A helix that exposes leucines and alanines among charged residues poses a double problem: a binder must cover the nonpolar surface while leaving the charges with partners or with water. The DUF721 domain-containing protein from Nevskiaceae presented such a helix, beside strands bearing arginine and asparagine.

The target sequence, possibly one domain of the protein, was: MNPQKFDGKPIGDWLRQQPSELRGLLDRARLLADINRALPSWSAEPWVALIRVANVRGETLVIHARTAAALVPLRYRSTALLAWLNQRFCLGCTKTEAKVKPEPAR

The starting design, a helical minibinder of 90 residues, was: NVTEGMSEKEKKEFFKFILKQMFELLGIDENILDELEDEFEKVMKEIEELLNKLEKKDKKKFKKEMKKAYKKQDKEMGKEMAKLLKAHLQ

Predicted structure:
């Protein structure tokens, strides 16, 4: 399956046809996937590979770090990260929430 | 009721399996669904309500095929069931 299409339609068209809660979930999941794919383009620093954006809740960007080693550089860089993500993805986030949450194996 | 006889845990795993197959069809990392628990609960309720409005024969067919795919953990059959879910929700 071409990842940019579903059932022969561009993904954006298909998403608009779904029930509202399903559409919202799929929109959110795709946004998060795109955000995380873009993080290396923002910064090549090694600690960036240790974080992921787990959710966007209102004006809060929810970030999980694989280890505590990423929390200090994240704290110093969070304003720049917010600015870059807000511009690139039209998020409107004003703060970050960060915690250590190791990814499941796999 | 398409989920009749299922515990809340079984119902949650049932719909989660189906949505993960839909994520795969869309090229989205299926593990992202684990991060969207609150959104998933709302979607599960919406889908269940819509499926319960289907004609009796369609509801019975969907229930049978989705449970079969879930019990077998068959990704290819699960992808076909995700397509059927899409068709029944349109």
């Amino acid at each position: 399956m071409n990842p940019q299409k579903f059932d022969g339609k561009p993904i954006g068209d298909w998403l608009r046809q779904q029930p509202s809660e399903l559409r919202g979930l799929l929109d959110r999941a795709r946004l998060l996937a795109d955000i995380n794919r873009a993080l290396p383009s923002w910064s090549a620093e090694p600690w960036v590979a240790l974080i992921r954006v787990a959710n966007v809740r209102g004006e809060t960007l929810v970030i999980h770090a694989r280890t505590a080693a990423a929390l200090v550089p994240l704290r110093y860089r969070s304003t720049a990260l917010l600015a870059w993500l807000n511009q690139r993805f039209c998020l409107g986030c004003t703060k970050t929430e960060a915690k250590v949450k190791p990814e499941p194996a796999r | 009721n398409v989920t009749e006889g299922m515990s809340e845990k079984e119902k949650k795993e049932f719909f989660k399996f189906i949505l993960k197959q839909m994520f795969e069809l869309l090229g989205i990392d299926e593990n992202i669904l684990d991060e969207l628990e609150d959104e998933f609960e709302k979607v599960m309720k919406e889908i269940e309500e819509l499926l319960n409005k289907l004609e009796k024969k369609d509801k019975k067919k969907f229930k049978k095929e989705m449970k079969k795919a879930y019990k077998k953990q068959d990704k290819e059959m699960g992808k076909e069931m995700a397509k059927l879910l899409k068709a029944h929700l349109q």

Every structure and effect on binding here was computed, so each is a plausible estimate rather than a measurement. Each design was made from, and compared with, the best so far, called the incumbent. Residues belong to the binder unless assigned to the target.

The first replacement, Met77Ala, was predicted to strengthen binding and became the incumbent. Neither side chain at this helix 4 position made steady contact with the target. Ile32 newly rested against target Leu32, but any link between the two changes was indirect.

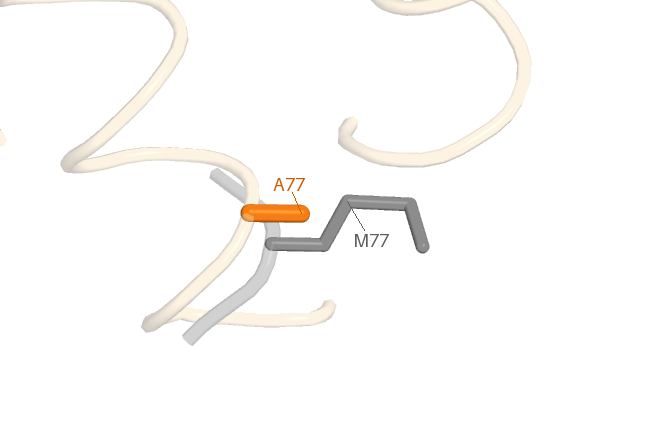
Met77Ala, with no target residue near enough to draw; close-ups show the old side chain gray, the new one orange and target residues blue. Dashes in these pictures mark polar contacts in a single prediction; a bond that most other predictions lack is treated as absent in the text.

Glu35Gly brought a predicted gain and was kept. In helix 2, the glutamate had paired with target Arg52 and lain against target Ala54. Glycine instead made a backbone hydrogen bond to target Asn55, while Asp34 took over the salt bridge. Removing the side chain probably let the helix approach the target's strands more closely.

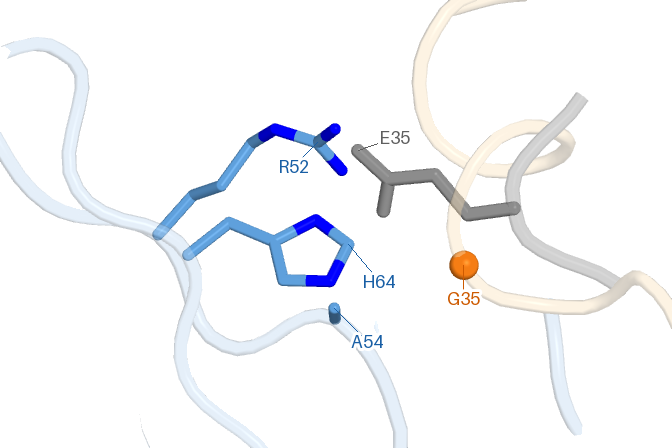
Glu35Gly beside target Arg52, Ala54 and His64.

Asn31Ser left predicted binding about the same and was not adopted. This helix 2 residue hydrogen-bonded to target Arg52 through its backbone, which serine could do too. The Asp34 salt bridge disappeared, suggesting that it had contributed little.

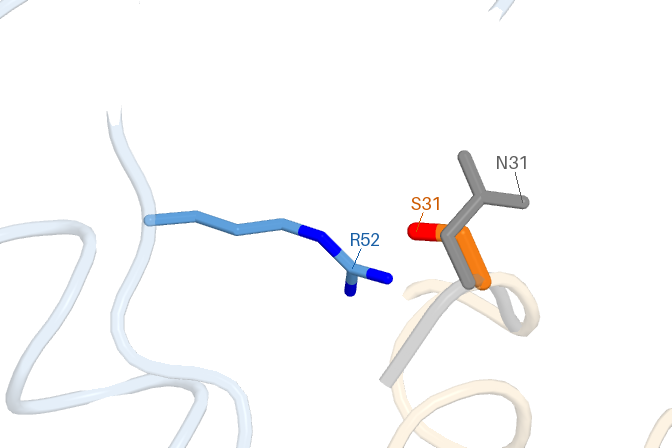
Asn31Ser beside target Arg52.

Glu8Lys made no appreciable difference to predicted binding, so the incumbent stayed. The charge was reversed at a helix 1 position where neither residue engaged the target.

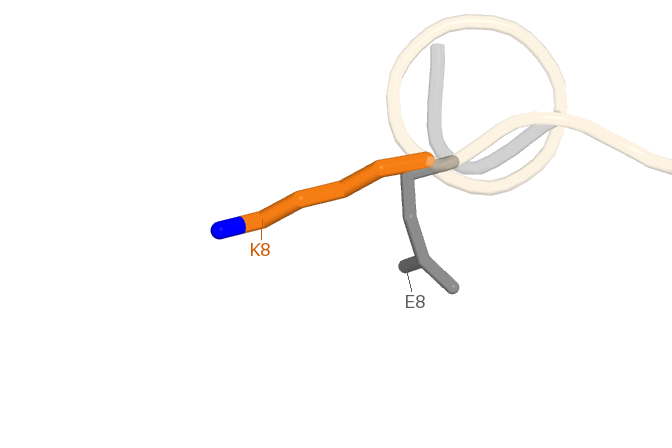
Glu8Lys, with no target residue in drawing range.

Phe40Leu was also predicted to be neutral and was set aside. The ring, in helix 2, had only grazed target Leu25, and leucine made no lasting contact. Phe23 and Glu39 lost touch with that target leucine, perhaps offset by a new salt bridge from Asp38 to target Arg57.

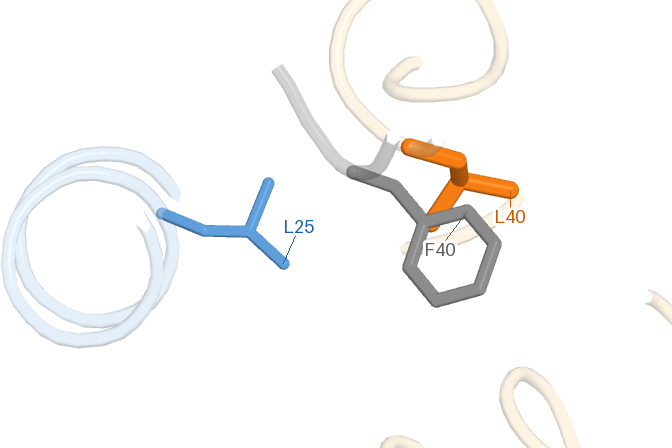
Phe40Leu near target Leu25.

Leu25Ala + Gly35Leu was predicted to weaken binding greatly. Binder Leu25, in helix 1, had lain against target Met1 and Phe6, and Gly35 had bonded to target Asn55; the variant could not be placed reliably. Lost nonpolar contact or crowding near the strands could have been responsible, but the two were not separated.

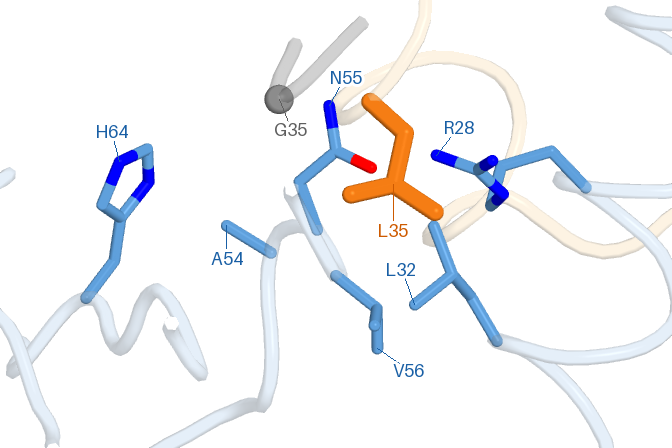
Gly35Leu overlaid on the earlier pose, among target Arg28, Leu32, Ala54 and Asn55.

Ile32Lys + Gly35Glu + Ala77Met produced a large predicted loss. No dependable arrangement of the complex emerged. Two replacements merely restored starting residues, which cast suspicion on Lys32, although the reversions also surrendered earlier gains. Ile32, in helix 2, had covered target Ala29, Leu32 and Ala33, a nonpolar patch offering little compensation for burying a charge.

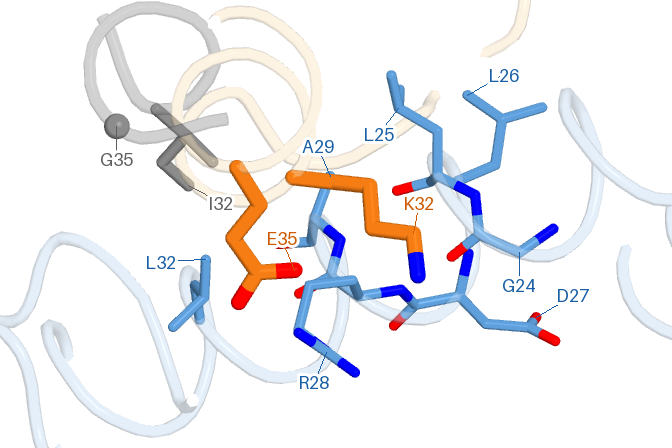
Gly35Glu and Ile32Lys overlaid on the earlier pose, with target Leu25, Arg28, Ala29 and Leu32.

The Val43Tyr design was predicted to bind more weakly. Valine in helix 2 had fitted against target Glu21, Leu22 and Leu25, whereas tyrosine reached only the last of these. The binder shifted and Leu36 left target Ala29, as though the ring were too bulky for the space.

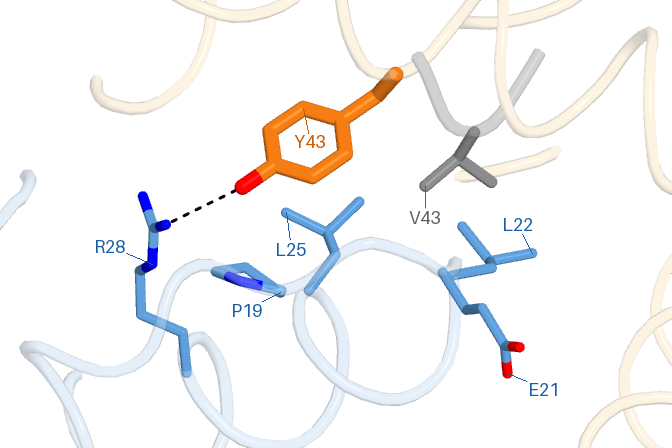
Val43Tyr among target Pro19, Glu21, Leu22, Leu25 and Arg28.

Phe23His was predicted to destabilize the complex severely. From helix 1, phenylalanine had spanned target Leu25, Leu26 and Ala29. Histidine held none of them, and the binder moved. Its smaller, more polar ring was presumably a poor match for this hydrocarbon surface.

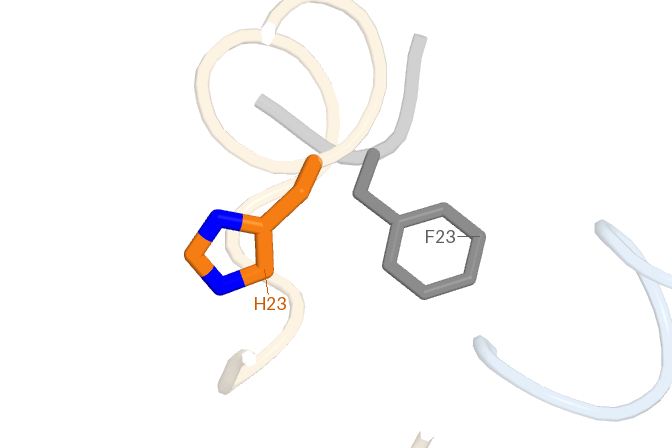
Phe23His, with the old binder overlaid on the new pose and no target residue close enough to show.

Ile28Lys gave a predicted loss. This loop isoleucine had leaned on target Ala29 and Arg30, but lysine found no steady partner, and in the altered pose binder Leu26 parted from target Trp14 and Leu26. A branched hydrocarbon can lie along an arginine's carbon chain, whereas another positive charge may have been repelled.

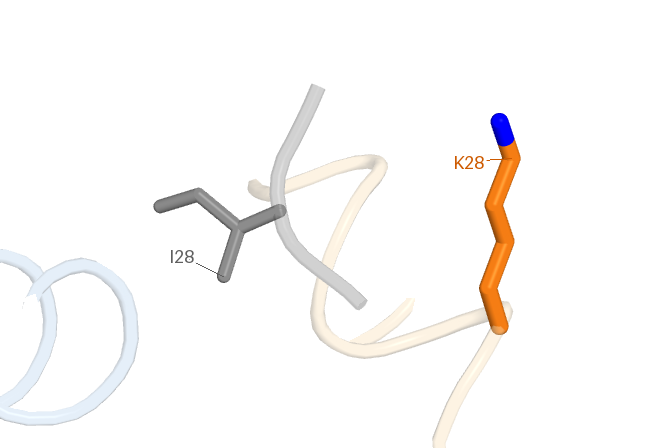
Ile28Lys, with the old binder overlaid on the new pose and no target residue in range.

Glu39Asp was predicted to weaken binding sharply. The helix 2 glutamate had touched target Leu25, formed a salt bridge with target Arg28 and hydrogen-bonded to target Asn55. With aspartate, the binder's placement became uncertain. Because aspartate keeps the charge but is one methylene shorter, reach appeared to matter.

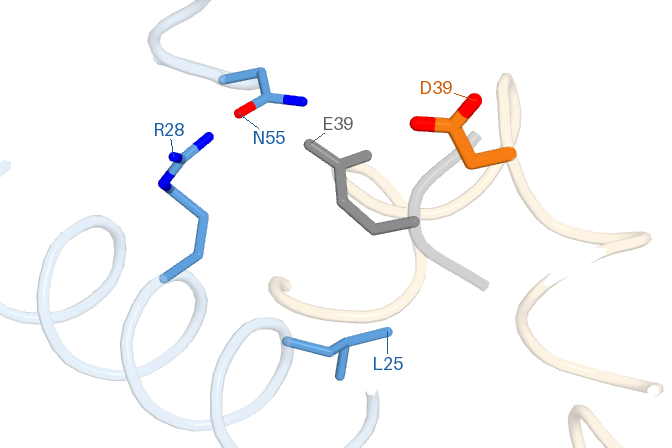
Glu39Asp overlaid on the earlier pose, with target Leu25, Arg28 and Asn55.

The design carrying Leu26Glu + Val43Ala + Gln73Gly was predicted to bind more tightly and became the incumbent. Position 26, in helix 1, exchanged nonpolar contact with target Ile11, Trp14 and Leu26 for a salt bridge to target Arg30. Ala43 kept target Glu21 and Leu22 but released target Leu25, while Ile47 and Leu89 closed on target Leu22. Loop position 73 stayed out of contact. Either the new charge pair or a closer fit around alanine might have helped, but no replacement could be credited alone.

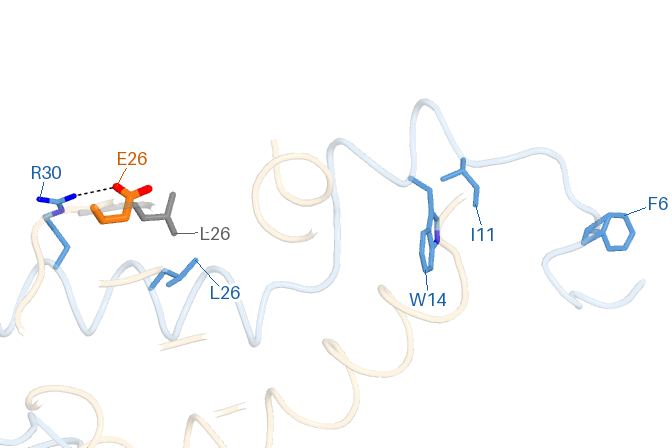
Leu26Glu with target Phe6, Ile11, Trp14, Leu26 and Arg30.

A large predicted loss followed Ile32Met. Isoleucine's fit against target Ala29, Leu32 and Ala33 gave way to an unreliable model of the complex. Since methionine is also nonpolar, the patch seemed to require a compact, branched shape as well.

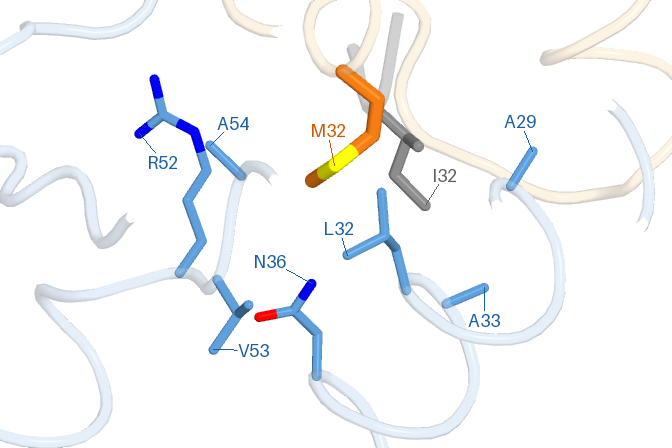
Ile32Met near target Ala29, Leu32, Ala33 and Arg52.

Glu39Thr was predicted to destabilize the complex greatly. No trustworthy pose remained. Threonine lacks both the charge that had paired with target Arg28 and the length that had reached target Asn55, so the result agreed with the inference drawn from aspartate.

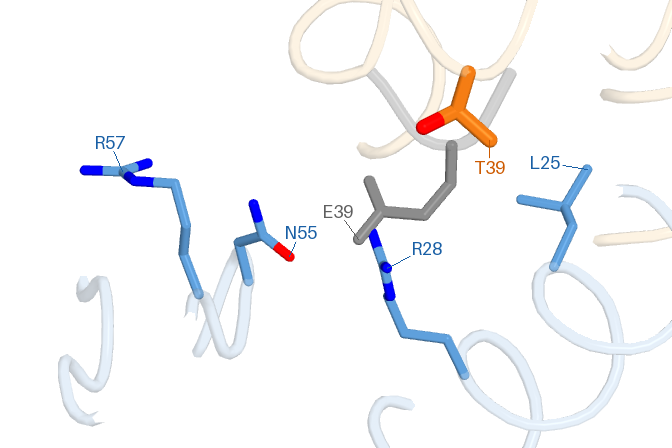
Glu39Thr with target Leu25, Arg28, Asn55 and Arg57.

With Leu89Phe, predicted binding was essentially unchanged, and the incumbent stood. The helix 4 leucine had touched target Leu22 and made a backbone hydrogen bond to target Arg23. Phenylalanine settled on target Pro19 instead, as did Leu50, apparently an even trade.

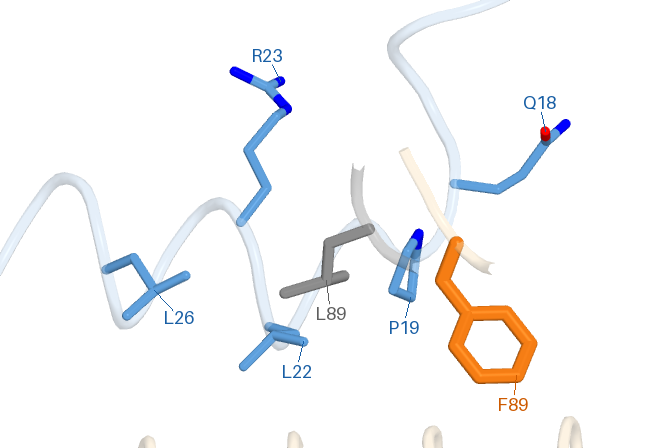
Leu89Phe beside target Pro19, Leu22 and Arg23.

The Leu50Ser design was predicted to bind far more weakly. Leu50, in helix 2, had merely brushed target Leu22, yet the variant had no convincing placement. That contact hardly explained the loss; the leucine may have supported the binder's own fold.

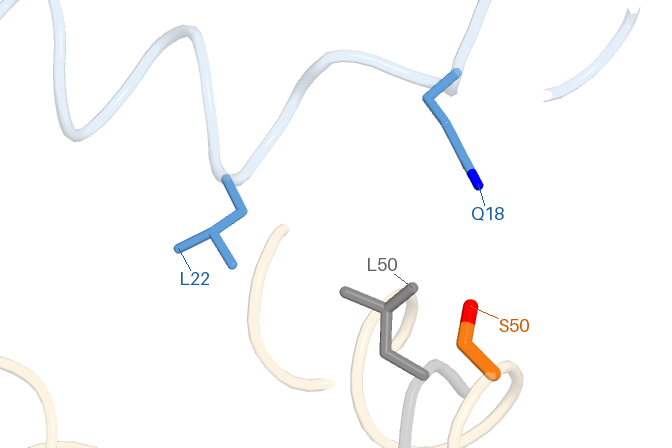
Leu50Ser overlaid on the earlier pose, with target Gln18 and Leu22.

Phe23Ile + Ala43Met + Leu89Ala led to a large predicted loss. In a shifted pose, Ile23 lost target Leu25 and only skimmed target Leu26 and Ala29. Met43 added contact with target Leu25, and Ala89 left target Leu22 to lie against target Arg23. Losing the ring and enlarging position 43 both echoed earlier losses, though their shares here were unknown.

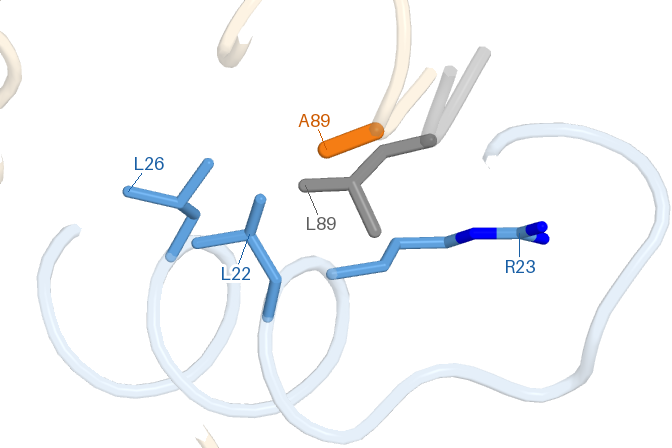
Leu89Ala with target Leu22, Arg23 and Leu26, the old binder overlaid on the new pose.

Glu13Lys + Leu54Val was predicted to stabilize the complex and was carried forward. Neither position, in helices 1 and 2 respectively, had a steady target partner before or after, so the contacts left this gain unexplained.

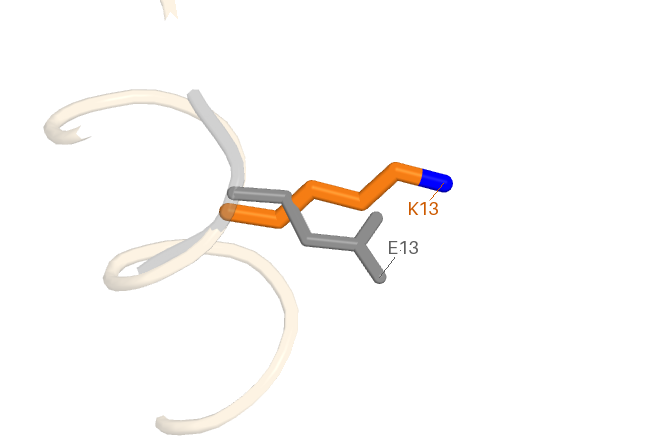
Glu13Lys, with no target residue near enough to draw.

Glu8Lys + Phe15Tyr had little effect on predicted binding and was not retained. Both helix 1 positions remained off the interface, and Met22 lost its contact with target Leu26 at no evident cost.

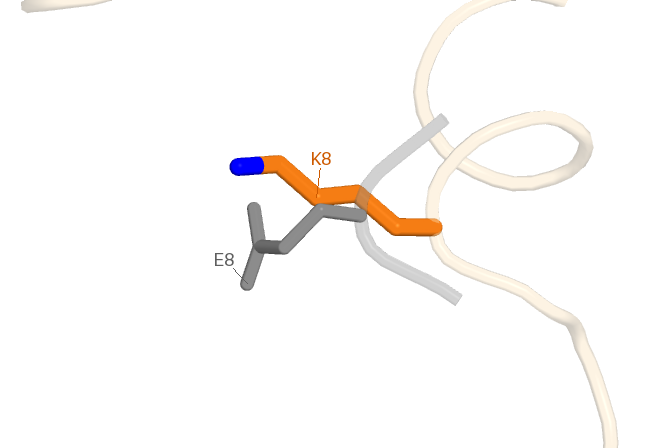
Glu8Lys, with no target residue close enough to appear.

The best design therefore carried Glu13Lys + Leu26Glu + Glu35Gly + Val43Ala + Leu54Val + Gln73Gly + Met77Ala. It was predicted to bind far more tightly than the start, with a confidently modelled interface.

Its sequence was: NVTEGMSEKEKKKFFKFILKQMFELEGIDENILDGLEDEFEKAMKEIEELLNKVEKKDKKKFKKEMKKAYKKGDKEAGKEMAKLLKAHLQ

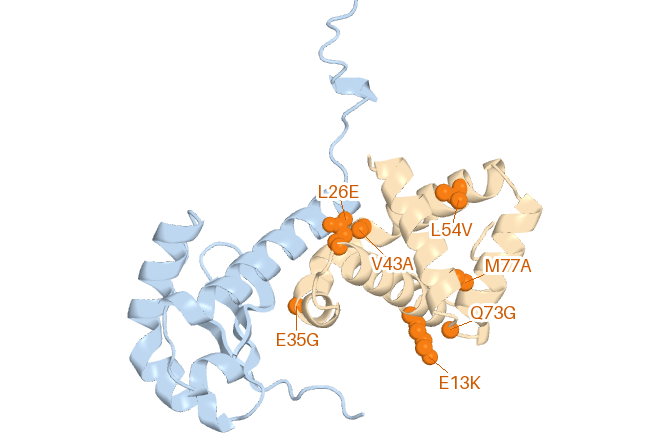
The final complex, with the target pale blue, the binder pale orange and side chains that differ from the start as orange spheres.

Taken together, the predictions favored closely fitted nonpolar side chains along the target helix. Phe23 supplied a ring over target Leu25, Leu26 and Ala29, while the branched Ile28, Ile32 and Leu36 gathered around that same alanine. Polar contacts bordered this core, notably from a full-length glutamate at position 39 to target Arg28 and Asn55. Glu26 paired with target Arg30, and Glu46 bonded to the backbone of target Glu21 and Leu22, although neither was tested alone. Small residues appeared to suit the close approaches: glycine at 35, by the strands, and alanine or valine at 43.

The predictions argued against lysine at 28 or 32, histidine at 23, a shorter side chain at 39, a bulky one at 43, and serine in place of Leu50. Keeping a residue's chemical class was not enough, as methionine at 32 and aspartate at 39 suggested: the modelled site called for the matching shape and length too.